# Designing a minibinder for a basic surface of precorrin-2 dehydrogenase

The target is precorrin-2 dehydrogenase from Bacteroidia, possibly a single domain of it. The site mixes flexible arginines and lysines with small nonpolar side chains and exposed loop backbone. A binder has to accommodate the charge, cover the nonpolar patches and replace the hydrogen bonds to water that it takes away.

Target sequence: MQYLPIGINLAGKKVLIIGGGRVALRKIETLELYTRELWVLAPSIRDDIRNRSWINLIEREYQRGDLAGFFMVIAATDNKALNLAIAEDARQCACLVSVASDPGAGDFISPAIYFDGNMSVAVSSDGLDVKKSVRWRDKISRILSEGFLDN

Starting binder, 73 residues: QELILEDDDFTLRWKDGILYLYIDGQVYEMEMPEDELKYSLEDLYELMMEAIEAGSAELTIASDEAAEEFLSQ

Here is the predicted structure of the unmutated complex.
């Protein structure tokens, strides 16, 4: 196991998502449970991302230097070479980076998450067996929804 | 021997033990042997999205040849 499970404190931290498609939206759907300090940078941004009026939109191509001031960066464009360039830029800026098209190029991966508003459960296989991670998360969430662990 | 789910946002296809997802201009693929094919097509779409989000090593971007074959159908 190389990916240490941790809780990252996002309070007061800025998160940048580079990409405006369905993969970017999926990342937003997870992150919005934890923070509202999200920026989305892409030349074309989906309407359902835009409809989240609290998201800060930057509607243009990525430029070197755009990572300044961000704690966490998610490279989720449809251009594999661009995603890798963003990862390299993040290393120069000491930003945490996730690369959707090449997880080994990034600093972190997302586990399968169950969140009930108070408690969270994260299941991870270092991305080596996502079928099992999802199956475990779903079985655990069912047990919890039945009140098995309630006082 | 081929399953297809098409949506305005994506195309999901299973063929010859490989699950394919075309989304955001990319073709993603994951090995999914027929004996592991126990999910609805909607559940398979969600699994592929979970794999993308998790940065799964099980998921690869399809080669140019495989992507071209997928898109030509």
């Amino acid at each position: 196991m190389q990916y240490l499970p941790i809780g990252i404190n996002l309070a007061g931290k800025k998160v940048l998502i580079i990409g405006g498609g369905r993969v970017a939206l999926r990342k937003i759907e997870t992150l919005e449970l934890y923070t509202r300090e999200l920026w989305v940078l892409a030349p074309s941004i989906r309407d359902d991302i835009r409809n989240r009026s609290w998201i800060n939109l930057i509607e243009r191509e990525y430029q070197r230097g755009d990572l300044a001031g961000f704690f966490m960066v998610i490279a989720a464009t449809d251009n594999k070479a661009l995603n890798l360039a963003i990862a390299e830029d993040a290393r120069q800026c000491a930003c945490l980076v996730s690369v959707a098209s090449d997880p080994g190029a990034g600093d972190f991966i997302s586990p399968a998450i169950y969140f009930d508003g108070n408690m969270s459960v994260a299941v991870s296989s270092d991305g080596l067996d996502v079928k099992k991670s999802v199956r475990w998360r779903d079985k655990i969430s069912r047990i919890l929804s039945e009140g098995f662990l309630d006082n | 021997q081929e399953l297809i789910l098409e949506d305005d946002d994506f195309t999901l296809r299973w063929k010859d033990g490989i699950l394919y997802l075309y989304i955001d201009g990319q073709v993603y693929e994951m090995e999914m042997p027929e004996d592991e094919l126990k999910y609805s097509l909607e559940d398979l779409y969600e699994l592929m999205m979970e794999a993308i989000e998790a940065g799964s090593a099980e998921l690869t971007i399809a080669s140019d040849e495989a992507a071209e074959e997928f898109l030509s159908q």

All structures and effects on binding here are estimates from computation, and none has been measured. Each round alters the reference, meaning the best design so far, and is compared with it. Changes are always to the binder.

## The end of the first helix and its neighbours

If we introduce A54Q, what we see is tighter predicted binding. At the end of the binder's first helix, A54 only grazes target I109, S110 and V130. Glutamine lies against target S110, P111, A112 and V130 and hydrogen-bonds to S133. Filling this space with a polar-tipped chain apparently outweighs some contacts lost elsewhere, and the change is kept.

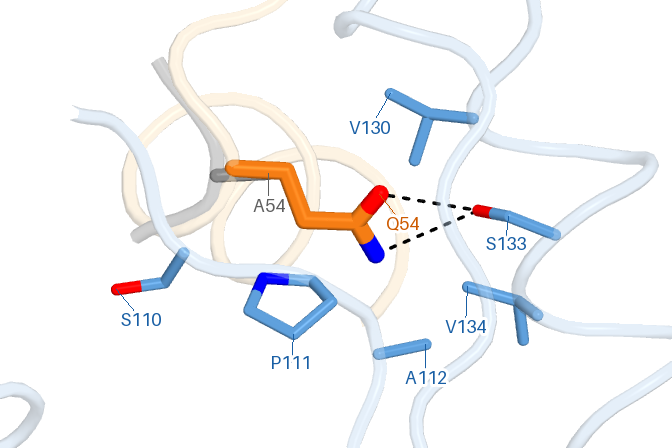
A54Q beside target S110, P111, A112, V130 and S133, with the old side chain gray, the new one orange and target residues blue. Here and below, any dashes link polar atoms that lie close in one sampled model; the text goes by what most predictions agree on, which may be fewer bonds.

Once Q26N, Y28W, M49L and A57Q are adopted together, the binder is predicted to hold the target more tightly. In the loop after the helix, Q57 retains alanine's backbone hydrogen bond to target G127, adds one to the D126 backbone and rests on G127 and L128. On the binder's fourth strand, N26 bonds to the backbone of target D78 instead of T77, while W28 remains peripheral. On the helix, L49 meets target R22, where methionine met R26. Credit cannot be divided, and all four carry forward.

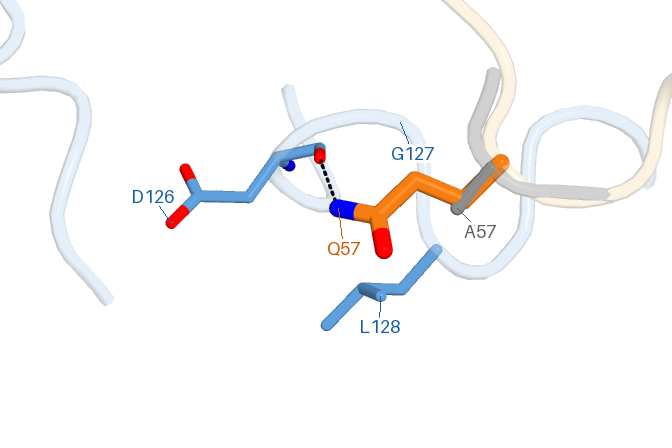
A57Q with target D126, G127 and L128.

## The edges of the site

The N26H variant will presumably bind on par with the reference. Histidine trades asparagine's hydrogen bond to the target D78 backbone for one to T77 and leans on D78, N79 and K80. This loop seems to accept either polar partner, so N26 stays.

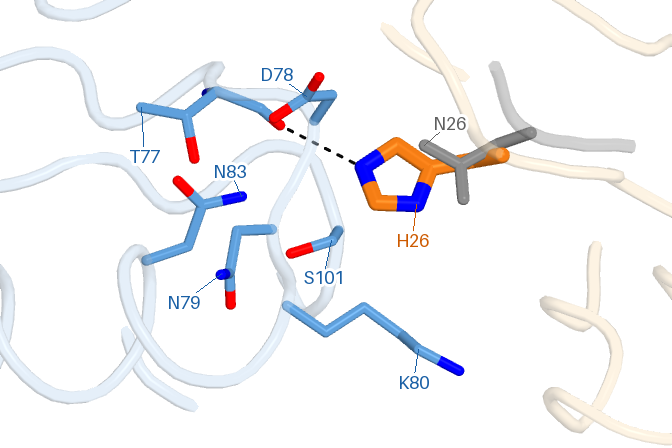
N26H with target T77, D78, N79 and K80.

Effect on affinity of I61L: none expected. Both isomers rest on target K80 from the binder's loop, suggesting that the lysine's hydrocarbon stem is indifferent to where the side chain branches. I61 stays.

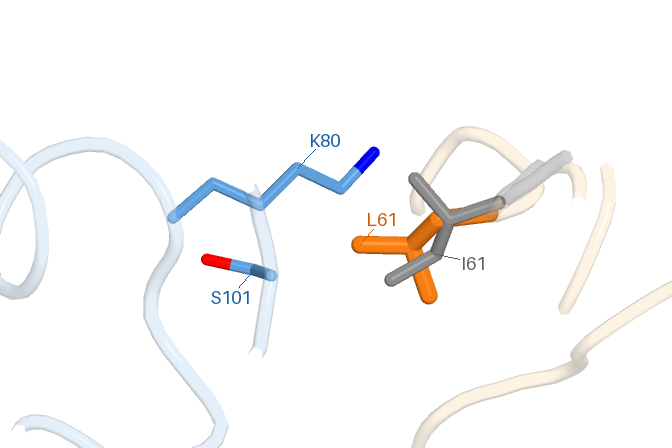
I61L with target K80 and S101.

Swap in Y45F and the modelled binder holds just like the reference. Removing the hydroxyl from this helix residue costs a hydrogen bond to target R22 and leaves only a glancing contact. The bond probably adds little over what water offers the arginine. Y45 remains.

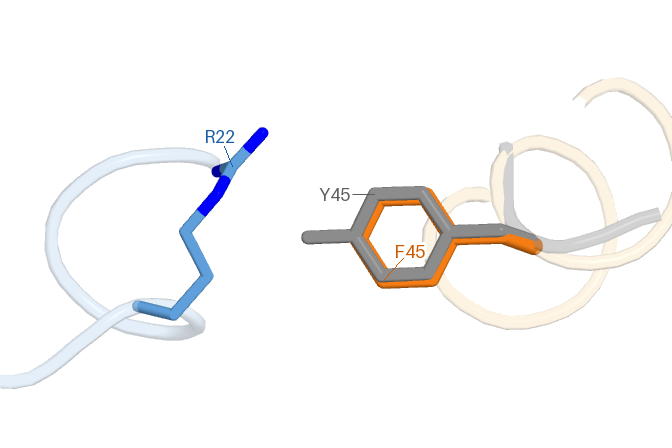
Y45F with target R22.

## Around target V130 and the basic helices

If we introduce Q54H, E58F and S63A, we see far looser predicted binding, with no reliable placement of the binder. Histidine may fit poorly where Q54 reaches target S133, and phenylalanine cannot reproduce a side-chain hydrogen bond from loop residue E58 to the V130 backbone. S63 only brushes target K80. The causes cannot be separated, and all three changes are dropped.

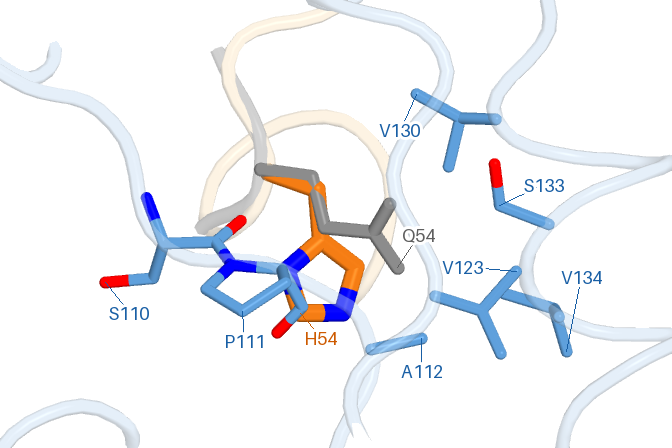
Q54H with target S110, P111, A112, V130 and S133.

Once E36D is adopted, the binder is expected to bind as before. Either acid in this binder loop forms a salt bridge with target K131, whose flexibility probably absorbs the difference in length. The reference keeps E36.

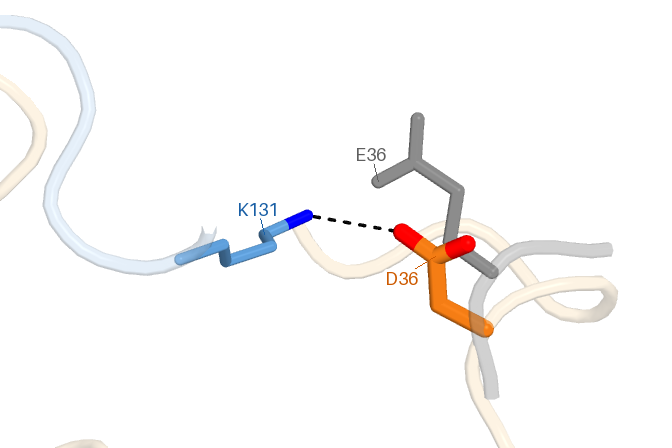
E36D with target K131.

The D24W, E46D, E53K and Q54S variant will presumably bind far more weakly than the reference, and it yields no trustworthy complex. In the reference, loop residue D24 hydrogen-bonds to the backbone of target R22 and V23, while helix residues E46 and E53 pair with target R26. Tryptophan removes one acid, aspartate shortens another, and lysine brings positive charge to a basic patch. Serine also gives up the reach of Q54. Any of these could contribute, and none is kept.

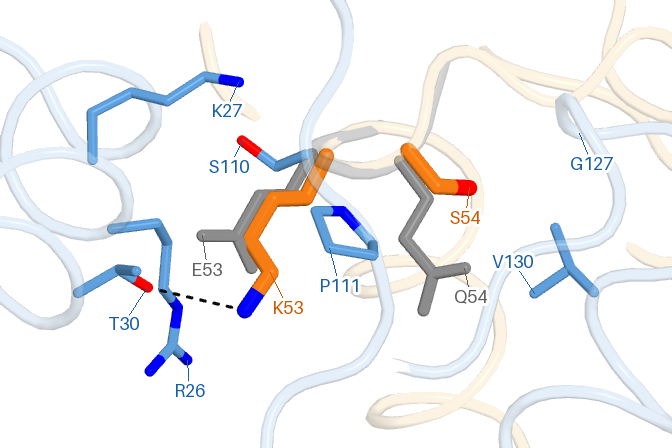
Q54S and E53K with target R26, K27, T30, S110 and P111.

## The loop beyond the helix

Effect on predicted affinity of I61P: detrimental. Proline still meets target K80, but binder N26 loses its bond to the D78 backbone and binder E58 slips off L128. Since leucine is tolerated here, proline's constrained backbone may be distorting the loop. I61 is retained.

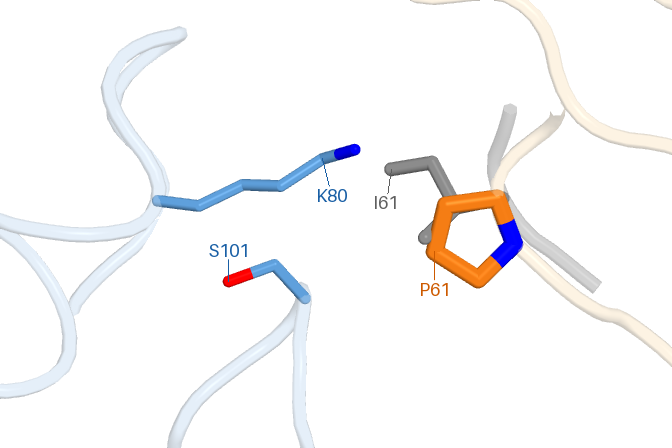
I61P with target K80 and S101.

Swap in A62L and the binder ends up stronger in the prediction. Its own contacts do not explain this: alanine's backbone hydrogen bond to target K80 disappears, and leucine hardly reaches the target. Binder N26 gains a bond to K80 and W28 settles against target S101, so the benefit may be indirect. L62 joins the reference.

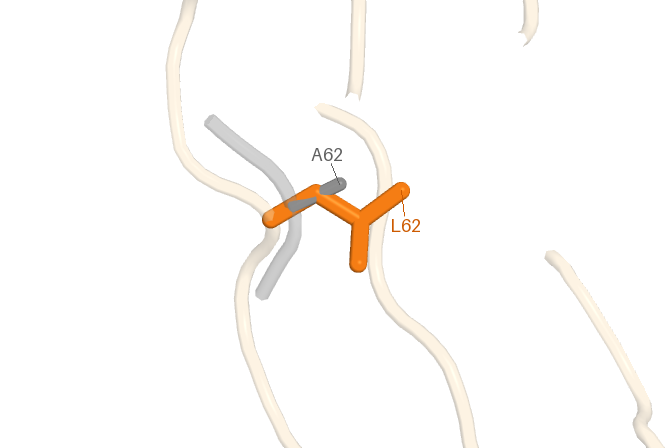
A62L, with no target residue close enough to be drawn.

If we introduce G55Y, the computed result is looser binding. Glycine, just past the helix, makes only faint contacts. Tyrosine hydrogen-bonds to target K27 and S98 and presses against V99, A100, P103 and I109, while binder I61 loses touch with target S101. The ring may crowd the site, or the turn may need a backbone shape that favors glycine. Extra contacts are no guarantee of a gain, and G55 stays.

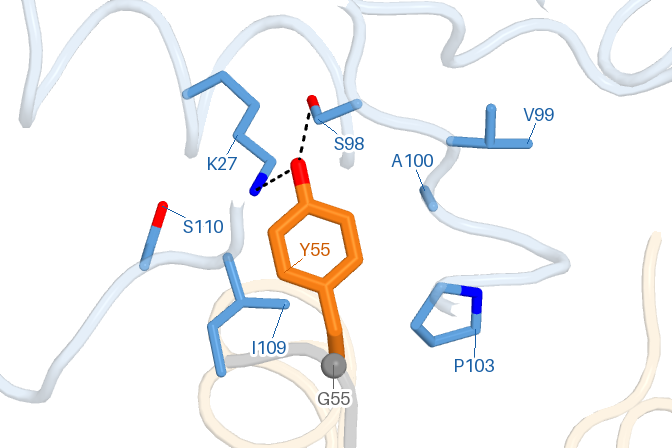
G55Y with target K27, S98, V99, A100, P103 and I109.

## The helix face and flanking loops

Once D9E, E53Y and S56T are adopted, the binder is predicted to bind more tightly. Loop residue E9 preserves the salt bridge to target R46. Y53 gives up glutamate's salt bridge to target R26 but spreads across R26, K27, T30 and S110, keeping the bonds to K27 and T30 and adding one to the P111 backbone. T56 turns serine's slight contacts into a hydrogen bond to the target G127 backbone and packing against V130.

Binder E46 and E50 also lose salt bridges, to target R26 and R137 respectively, so close fit plausibly matters more here than maximal charge pairing. No change is isolated, and all three go forward.

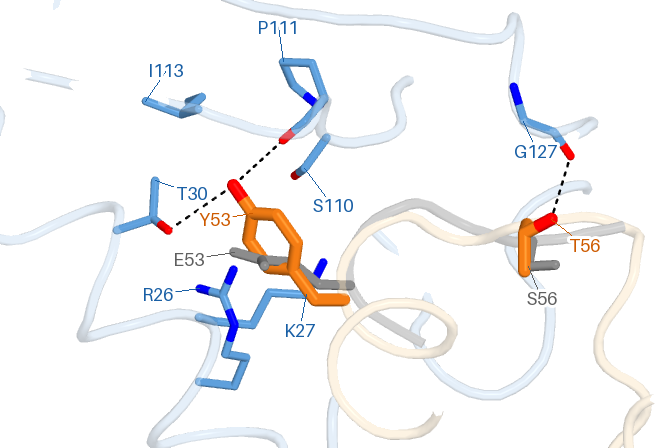
E53Y and S56T with target R26, K27, T30, S110, P111 and G127.

The L47F, Q54R and E58R variant will presumably bind far more weakly than the reference, with no dependable binding position. Phenylalanine enlarges a helix residue that already sits against target V130 and K131. The arginines replace hydrogen-bonding partners of target S133 and the D129–V130 backbone, adding positive charge near K131. Crowding and repulsion are both plausible, and the set is discarded.

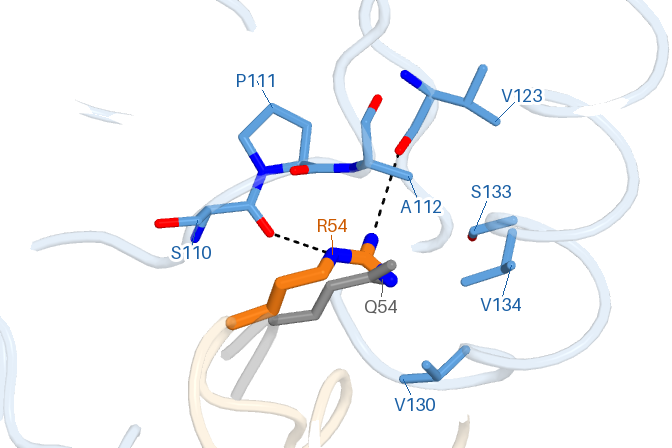
Q54R with target S110, P111, A112, V130 and S133.

Effect on affinity of L49I, Q57W and I61M together: predicted to be detrimental. I49 adds target R26 to its R22 contact, and M61 meets K80 and S101 as isoleucine does. W57 keeps the backbone bond to target G127 and extends to Y3, P103 and G104. However, binder N26 loses its bond to target K80, E50 leaves V130 and Q54 leaves A112. The larger ring may shift the binder, though that is not tested alone. The reference is unchanged.

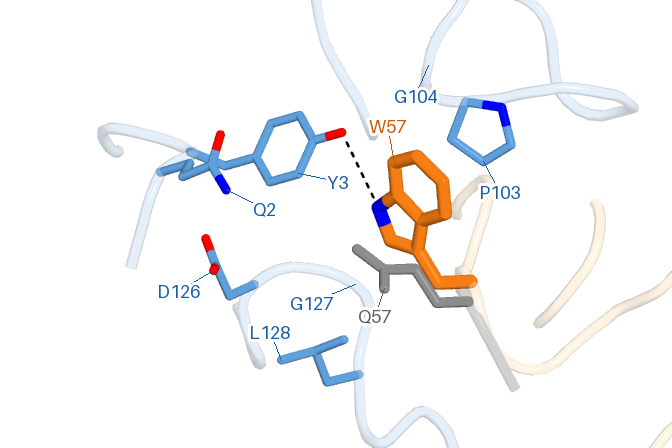
Q57W with target Y3, P103, G104, G127 and L128.

Swap in E58Q and the binder is expected to hold much like the reference. The amide removes a like-charge approach to target D129, still bonds to the V130 backbone and exchanges a D129 backbone bond for one to L128. Hydrogen bonding seems to matter more than charge here. E58 stays.

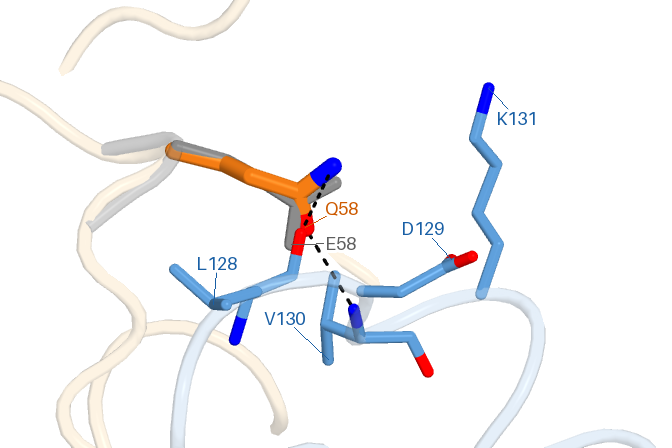
E58Q with target L128, D129, V130 and K131.

If we introduce E9D, M30Q and G55A, predicted binding is far looser and no credible complex emerges. Aspartate at position 9 pairs with target R46 in earlier designs, making it a less likely cause. Strand residue M30 scarcely meets target V130 but could support the binder's fold, and alanine could strain the turn at G55. Both explanations are conjecture, and the changes are rejected.

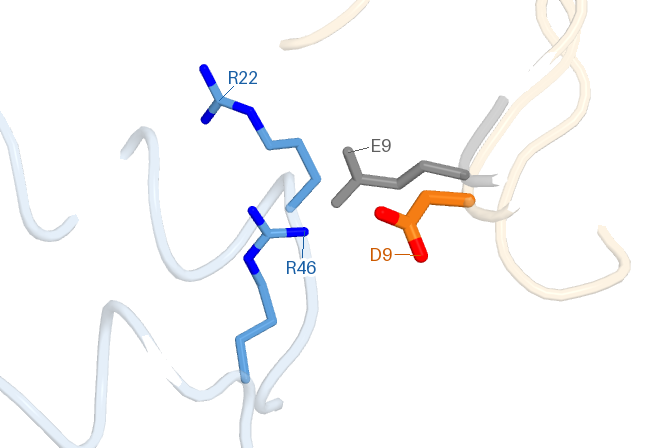
E9D laid onto the earlier design's pose, with target R22 and R46.

## What this target wants from a binder

The best design combines Q26N, Y28W, M49L, A54Q, A57Q, A62L, D9E, E53Y and S56T. It has a confidently modelled interface and is predicted to bind far better than the start.

Final sequence: QELILEDDEFTLRWKDGILYLYIDGNVWEMEMPEDELKYSLEDLYELMLEAIYQGTQELTILSDEAAEEFLSQ

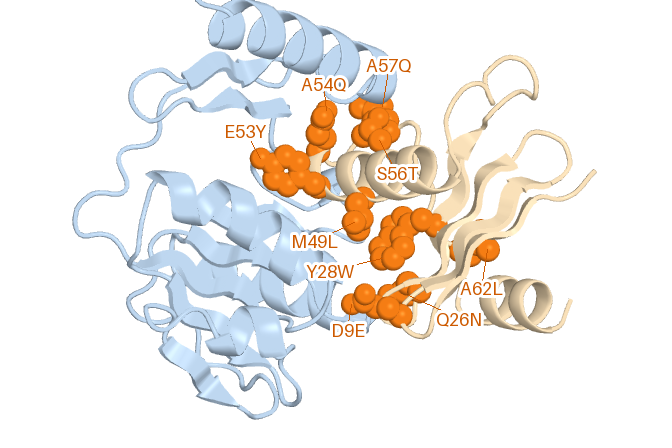
The final complex, with the target pale blue, the binder pale orange and side chains that differ from the start as orange spheres.

The predictions favor an interface centred on the binder's first helix and the following loop. Glutamine at 54, reaching target P111, A112 and S133, is the best-supported choice: it helps alone, and every combination replacing it fares far worse, though other changes share the blame. Y53, T56 and Q57 arrive in favorable combinations and join packing with hydrogen bonds to the target backbone. Binder L47 and A51 cover target V130, while position 58 accepts an acid or an amide.

Around this centre, the models place binder acids at 9, 36, 50 and 64 against target R46, K131, R26 and K80, with binder D24 bonding to the R22–V23 backbone. Position 26 suits a polar side chain, 61 isoleucine or leucine, and 62 leucine, probably indirectly.

The predictions argue for keeping glycine at 55 and avoiding proline at 61. More tentatively, they discourage positive charge at 53, 54 and 58, and bulky aromatics at 24, 47, 57 and 58.